The target was an HPr-rel-A system PqqD family protein from Betaproteobacteria. Its binding site combined helical surfaces, a short stretch of strand and a loop rich in proline, with several acidic side chains among them.

Target sequence: MWHLTADTLVYAPASEEAAVIYNTASGDTHLVNALAAQVISLLGSTAASTDILLDRIADQYPAPPDPELLQVLESTLADLHRLDLITETSA

The binder was a nanobody (VHH), which started as: QVQLQESGGGLVQAGGSLRLSCAASGSISSFYLTTWYRQAPGKQREWVATMFSSGRTYYASSVEGRFTLSRDNAKNTVYLQMNSLKPEDTAVYYCNLSSSIFDYWGQGTQVTVSS

Backbone model:
């Protein structure tokens, strides 16, 4: 299960293409792409597994589903985690 | 930090061909998605084509069979080959390269197809 970290504040995007994310512990501001913004928006509502995130993102992606989309999502999740914007718990 | 410059647009008669280029200031081999969009005056931006890092490509039905995505990693350049052009293809074409959490956009290049 993925969660926003307690230090993450989400600024709603002006468009569907990007979001501004604040980390309150570091003071850092991040402008992230549409995919990352969508992940953060979904996690702002509720915690979600990678599989649930993949289903939601695949529905909105204009190209037909491709096996590589999971790898793209996993890379997005890893980078958001490295920036301390999300965290994963096993439960 | 990656900057994109699109080129190859112009005026062409229906049935003609153009090749759009999107040159990147850095390596493109690390990007997961290469996408072209287009926007005609007064219309919403339309998805045209996507290439995944595997090389698999997908096209909008309106262009499938006529347009071909390719890339040249040595030149850090992505191409959109547009054949059998129609007046309906007239638009500003935008190249987009996506990494895991960042997108990079070109400025757009105008394509005009006369009847």
């Amino acid at each position: 299960m993925w969660h926003l970290t307690a230090d993450t504040l989400v600024y709603a995007p002006a468009s569907e293409e990007a979001a501004v994310i604040y980390n309150t512990a570091s003071g850092d501001t991040h402008l992230v792409n549409a995919l990352a913004a969508q992940v953060i928006s979904l996690l702002g509502s509720t915690a979600a597994s990678t599989d649930i995130l993949l289903d939601r993102i695949a529905d909105q992606y204009p190209a037909p589903p491709d096996p590589e989309l999971l790898q793209v999502l996993e890379s997005t999740l890893a980078d958001l985690h490295r920036l301390d914007l999300i965290t994963e718990t096993s439960a | 930090q990656v900057q994109l410059q699109e080129s190859g647009g112009g005026l062409v008669q229906a049935g003609g061909s153009l090749r759009l280029s999107c040159a990147a200031s850095g390596s493109i081999s690390s990007f997961y998605l290469t996408t072209w969009y287009r926007q005609a005056p007064g219309k919403q931006r339309e998805w045209v084509a996507t290439m995944f890092s595997s090389g698999r490509t997908y096209y909008a039905s309106s262009v499938e069979g006529r347009f071909t995505l390719s890339r040249d990693n040595a030149k850090n350049t992505v191409y959109l080959q547009m054949n059998s052009l129609k007046p309906e293809d007239t638009a500003v074409y935008y190249c987009n390269l996506s990494s895991s959490i960042f997108d990079y956009w070109g400025q757009g290049t105008q394509v005009t197809v006369s009847s």

All structures and binding effects described here were predicted by computation, and none was measured in an experiment. Residues are numbered sequentially along each chain, not by an antibody scheme.

At the start, the binder's CDR2 loop lay against the target stretch from A63 to E68. CDR1 reached target Y61, V72 and S75, while CDR3 met target N33, A36 and the helix running from S75 to L80. Each mutant was built from the best design so far, called the working design, and compared with it.

The first mutant combined F52M and S54K in CDR2. Binder F52 had rested against target D66 and E68, and binder S54 had hydrogen-bonded to E68. The pair was predicted to be highly damaging, and no reliable bound structure emerged. Losing either the aromatic ring or the small serine could have been responsible; a positive charge offered near two acids was evidently not enough.

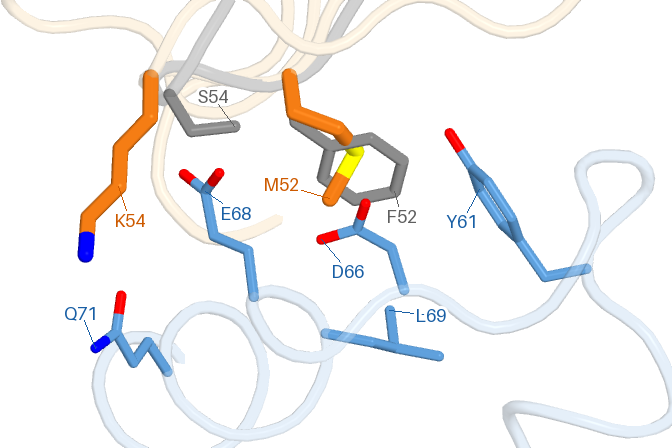
F52M and S54K laid onto the earlier design's pose near target D66 and E68, with old side chains gray, new ones orange and target residues blue. Throughout, dashed lines are the polar contacts of just the one model drawn; a bond that most other predictions lack is treated as absent in the text.

Y32T and S100N changed two binder residues facing the same target helix. Y32 had touched target V72 and hydrogen-bonded to S75, while S100 had hydrogen-bonded to target T76 and D79. This mutant came out far behind in the prediction. Its placement was uncertain, but threonine may have been too short to replace the ring, or asparagine too bulky to replace serine.

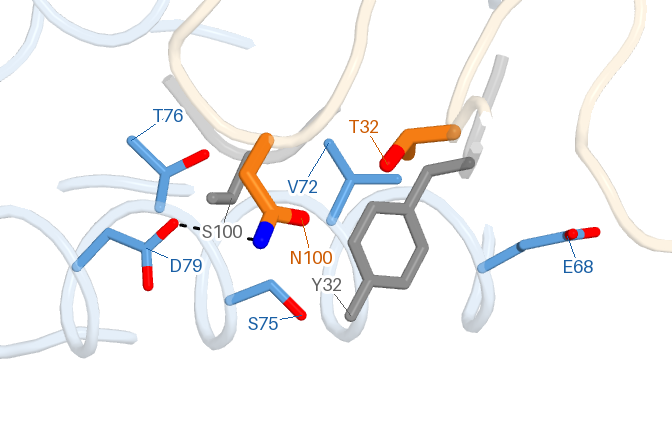
S100N and Y32T beside target V72, S75, T76 and D79.

Next, T34M altered a CDR1 residue with no consistent target contact, and F52S removed the ring lying against target D66 and E68. The result was a large predicted loss, with no dependable pose. Serine probably could not cover the surface that phenylalanine had, although the methionine might also have disturbed the nanobody itself.

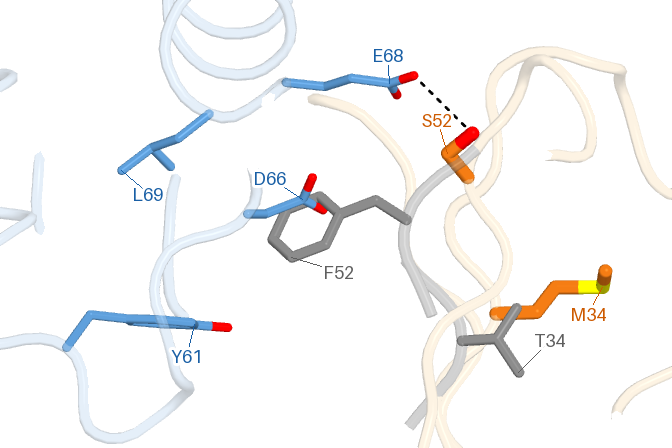
F52S and T34M with target Y61, D66, E68 and L69.

F52L was then paired with R56T. Both original residues had leaned on target D66, and the arginine had also formed a salt bridge with it. The mutant was predicted to bind far worse and could not be placed with confidence. Leucine kept the hydrophobic character of position 52 but not its flat shape, and threonine gave up the charge, so either swap could have hurt.

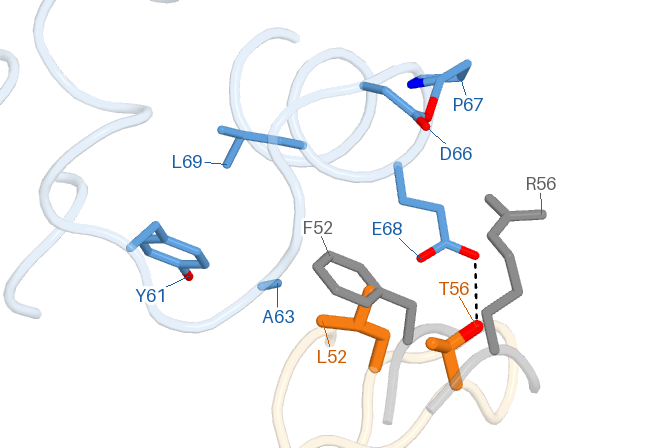
F52L and R56T near target A63, D66 and E68.

Another mutant joined F52L to Y32W, changing the ring against target D66 and E68 along with the ring against target V72 and S75. It too was predicted to be highly damaging, and its contacts could not be trusted. The repeated losses cast suspicion on removing the ring at binder position 52, though a second swap had always accompanied that change.

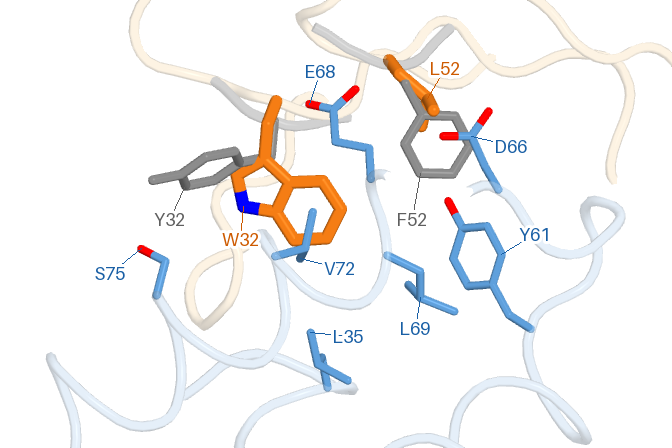
Y32W and F52L laid onto the earlier design's pose, with target D66, E68, V72 and S75.

F52W came together with F102M in CDR3. Binder F52 had contacted target D66 and E68, whereas binder F102 had only grazed target L31 and N33. The mutant came out ahead in the prediction and became the working design. W52 kept the old contacts and added target Y61 and L69, and M102 settled against target L31, although binder Y58 lost its contact with target A63. A broader ring or a more flexible side chain beside the strand could each have improved the fit.

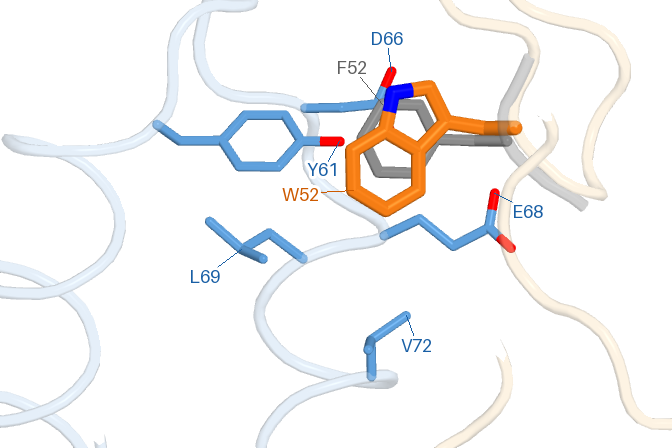
F52W among target Y61, D66, E68, L69 and V72.

W52Y changed only the new tryptophan, which had touched target Y61, D66, E68 and L69. The swap was predicted to be tolerated, with about equal binding, and the working design kept W52. Tyrosine touched just D66 and E68, as phenylalanine had. This suggested that having an aromatic ring mattered more than the extra reach of tryptophan.

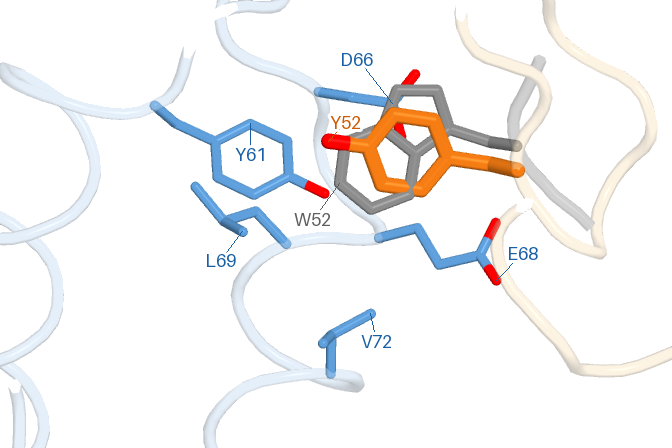
W52Y with target Y61, D66, E68 and L69.

In CDR3, D103N replaced an aspartate that had lain against target N33 and hydrogen-bonded to it. This brought a large predicted loss and left no convincing bound arrangement. Asparagine is nearly the same size, but it is neutral and replaces an accepting oxygen with a hydrogen-bond donor. The carboxylate therefore seemed important, although the contacts alone did not explain so large an effect.

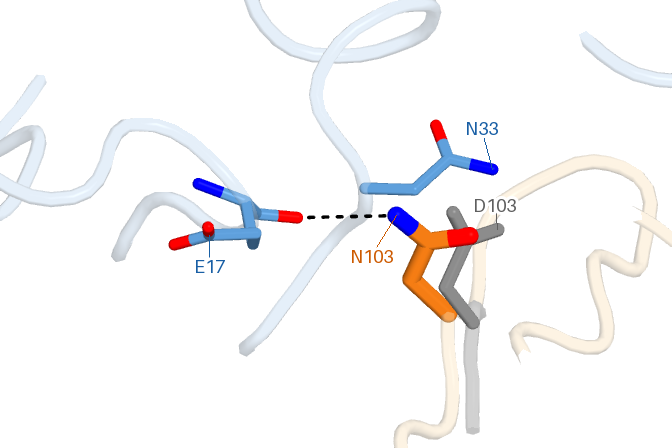
D103N near target E17 and N33.

Y58R replaced a CDR2 tyrosine that had rested on target P64 and D66 and hydrogen-bonded to the latter. The mutant was predicted to bind far worse, and no clear pose was obtained. Arginine might look like a natural partner for an aspartate, but aromatic rings pack well against proline. The tyrosine probably suited this loop by supplying both a flat face and a well-placed hydroxyl.

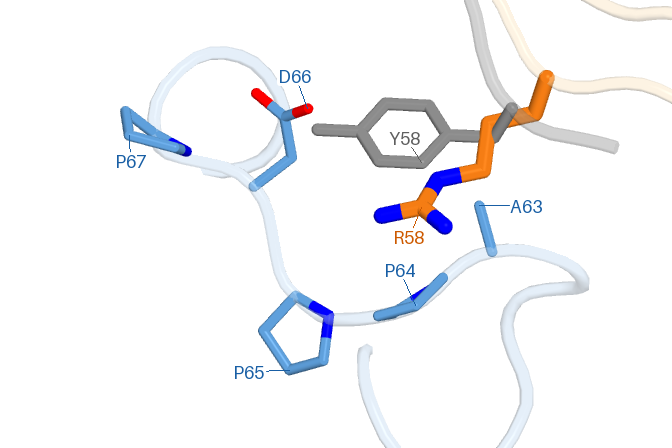
Y58R beside the target stretch from A63 to P67.

W52T and D103S changed the binder's ring against target Y61, D66, E68 and L69, and its aspartate bonded to target N33. Together they came out far behind in the prediction, without a trustworthy complex. Both swaps removed features that earlier mutants had suggested were useful, so the blame could not be divided.

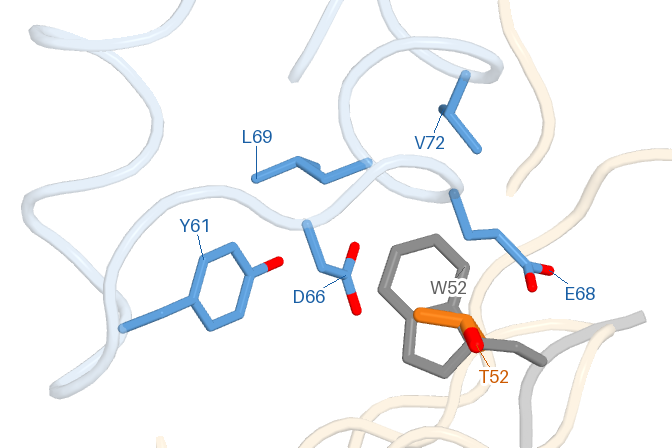
W52T with target Y61, D66, E68 and L69.

R56N and Y58M altered two partners of target D66: the arginine had made a salt bridge to it, and the tyrosine had hydrogen-bonded to it while touching target P64. The predicted loss was large. N56 still touched and hydrogen-bonded to D66, and binder S54 gained a bond to it, but M58 only brushed target A63, and binder W47 lost contact with that alanine. Neutral hydrogen bonds apparently could not make up for the combined loss of charge pairing and ring packing.

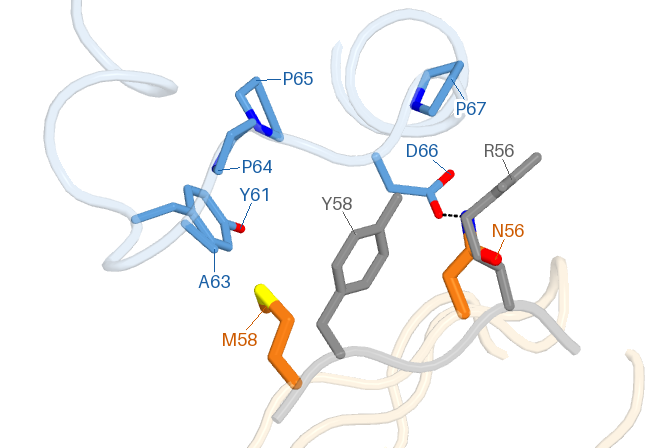
Y58M and R56N near target A63, P64 and D66.

L33S and W52S introduced serines where the binder's leucine had lightly touched target Y61 and its tryptophan had contacted target Y61, D66, E68 and L69. The pair was predicted to be highly damaging, and the binding geometry was unresolved. Shrinking both side chains probably removed too much nonpolar surface from this patch.

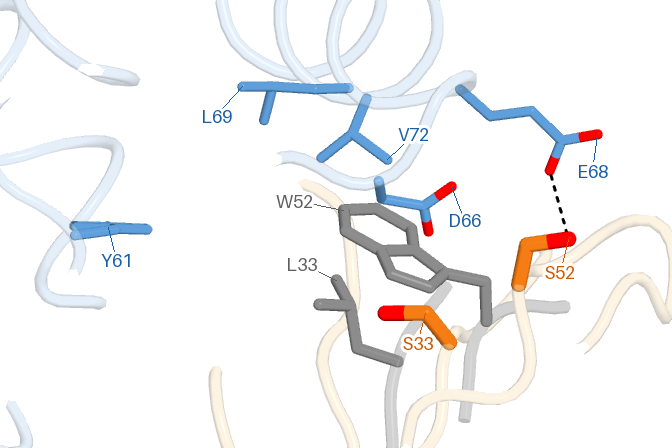
W52S and L33S with target Y61, D66, E68 and L69.

I101M changed a CDR3 residue that had nestled against target A36, T76, D79 and L80, with a hydrogen bond between its backbone and that of target N33. The swap was predicted to be advantageous and joined W52 and M102 in the working design. Methionine kept the backbone bond and the contacts with D79 and L80, but not those with A36 and T76. The contacts thus did not explain the gain; perhaps an unbranched side chain fitted with less strain.

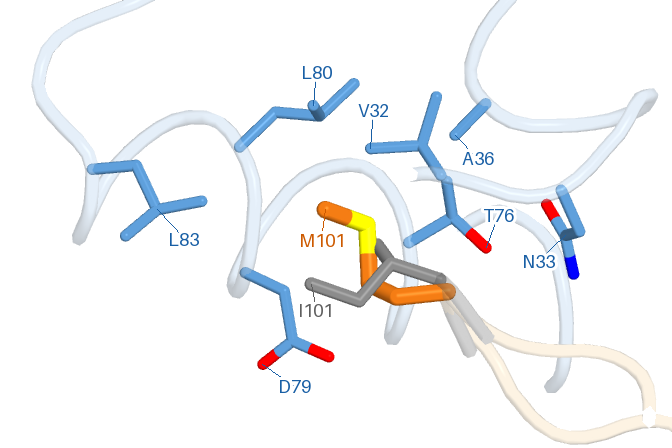
I101M among target N33, A36, T76, D79 and L80.

S54L and S100D replaced two binder serines, the first hydrogen-bonded through backbone to target E68 and the second bonded to target T76 and D79. The mutant was predicted to bind far worse and had no credible pose. An aspartate beside target D79 would be expected to repel it, though crowding by the leucine could also have contributed.

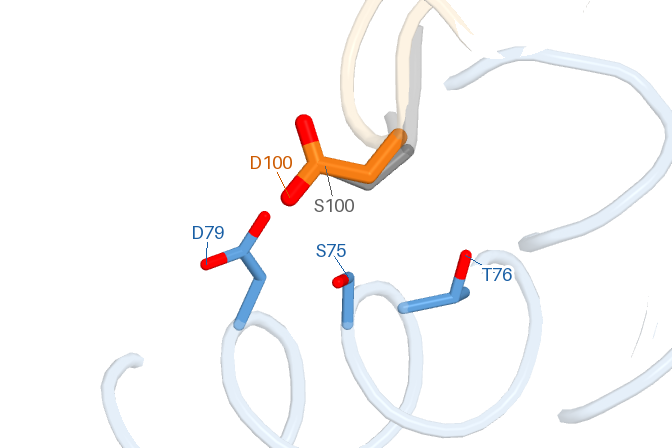
S100D laid onto the earlier design's pose, beside target S75, T76 and D79.

S53Y put a large ring in place of a CDR2 serine that had hydrogen-bonded to target E68. It was predicted to be tolerated, with no clear gain, and was not carried forward. The tyrosine lost that bonding and made only glancing contact with E68, suggesting that this position had room to spare and did not depend on the serine's bonds.

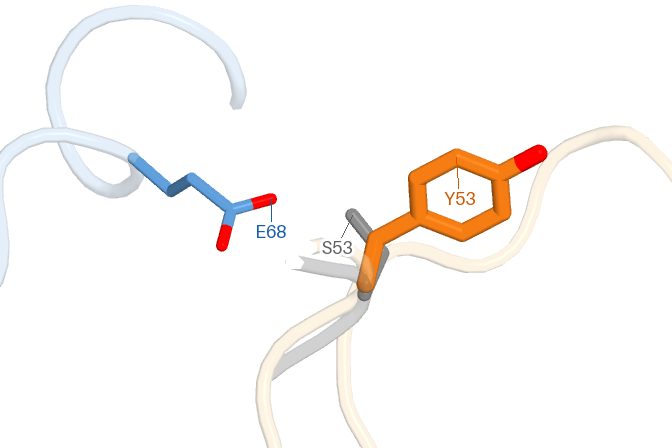
S53Y next to target E68.

Y32F was then combined with S53R. Binder Y32 had lain against target Q71, V72 and S75 with a hydrogen bond to S75, and binder S53 had bonded to target E68. The outcome was a predicted gain, and both swaps entered the working design. F32 kept the packing without the hydrogen bond, R53 formed a salt bridge with E68, and binder Y37, in the framework, gained contact with target P62. The new charge pair was a plausible cause, but neither swap was tested alone.

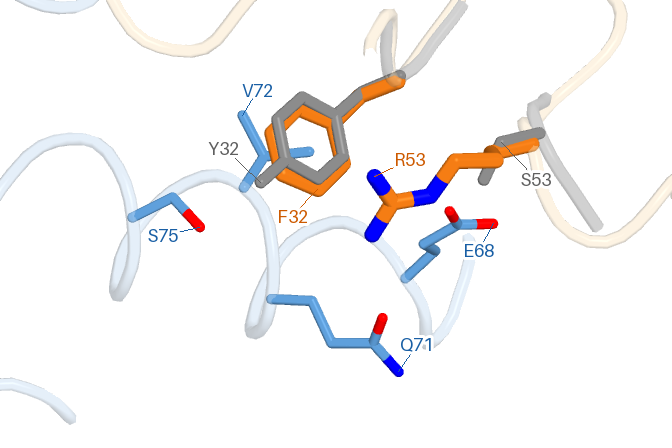
Y32F and S53R with target E68, Q71, V72 and S75.

S100G removed the side chain of a binder serine that had touched target S75 and T76 and hydrogen-bonded to D79. The mutant came out far behind in the prediction. Glycine retained a backbone bond to target T76 and added one to N33, but lost the packing and the bond to D79. Elsewhere, binder R56 took over from R53 as the salt-bridge partner of target E68, and binder M101 gained a backbone bond to D79 and contact with target L83. The serine probably both anchored CDR3 to the helix and limited its flexibility.

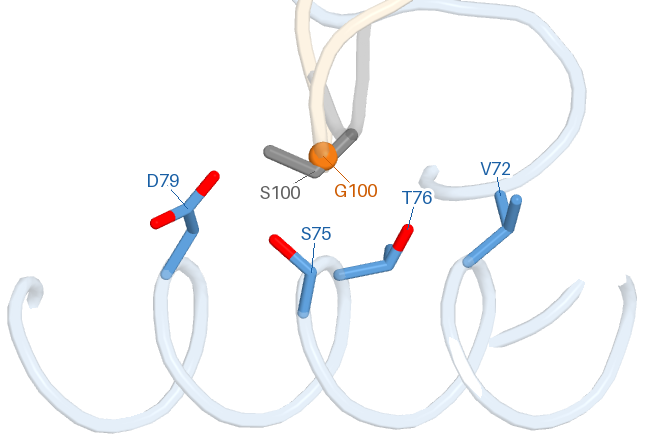
S100G beside target V72, S75, T76 and D79.

S54N and M102T changed a serine hydrogen-bonded to target E68 and a methionine resting on target L31. The mutant was predicted to bind worse and was set aside. N54 touched E68, kept the backbone bond to it and added a hydrogen bond to target D66, while T102 lost L31 and merely skimmed target N33. Binder Y37, T50 and S100 also lost contacts with target P62, A63 and T76, respectively. Reduced packing may have outweighed the new bond, though the two swaps could not be separated.

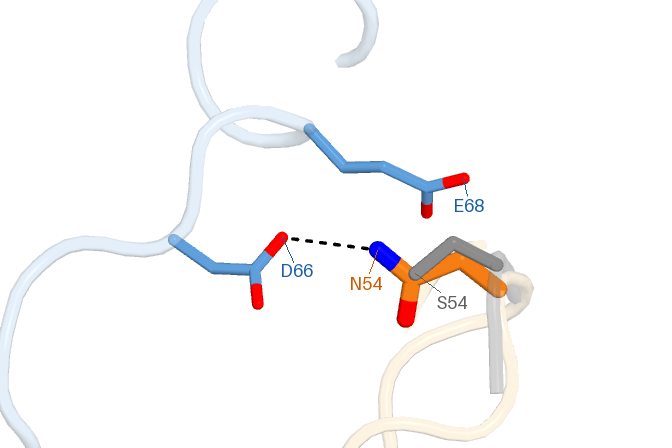
S54N near target D66 and E68.

The best design overall carried Y32F, F52W, S53R, I101M and F102M. It was predicted to bind far better than the starting nanobody, and its interface was modelled with confidence.

Final sequence: QVQLQESGGGLVQAGGSLRLSCAASGSISSFFLTTWYRQAPGKQREWVATMWRSGRTYYASSVEGRFTLSRDNAKNTVYLQMNSLKPEDTAVYYCNLSSSMMDYWGQGTQVTVSS

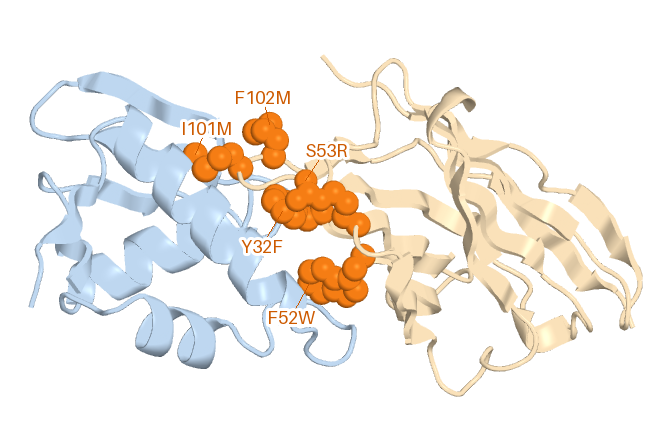
The whole final complex, with the target pale blue, the binder pale orange and side chains that differ from the start shown as orange spheres.

Around the target's proline-rich loop and its acids D66 and E68, the predictions favored aromatic rings accompanied by positive charge. Binder position 52 did about equally well with tryptophan or tyrosine, and Y58 supplied both packing on target P64 and a hydrogen bond to D66. Binder R53 and R56 paired with the two acids, with a small hydrogen-bonding serine at 54, although these three choices were never isolated.

Along the target helix, the predictions favored phenylalanine or tyrosine at binder position 32, serine at 100 to bond with target D79, and methionine over isoleucine at 101 against target L80. Near the strand, they favored aspartate at binder position 103 facing target N33, and designs with methionine at 102 against target L31.

The clearest swaps to avoid were Y58R, S100G and D103N, each a large predicted loss on its own. Every mutant with a nonaromatic residue at 52, or a replacement for S54 or R56, also came out behind in the prediction, though always with a second swap present. Positive charge was not favored everywhere on this acidic site: it appeared to suit position 53, where there was room, but not position 58, where it displaced a well-fitted ring.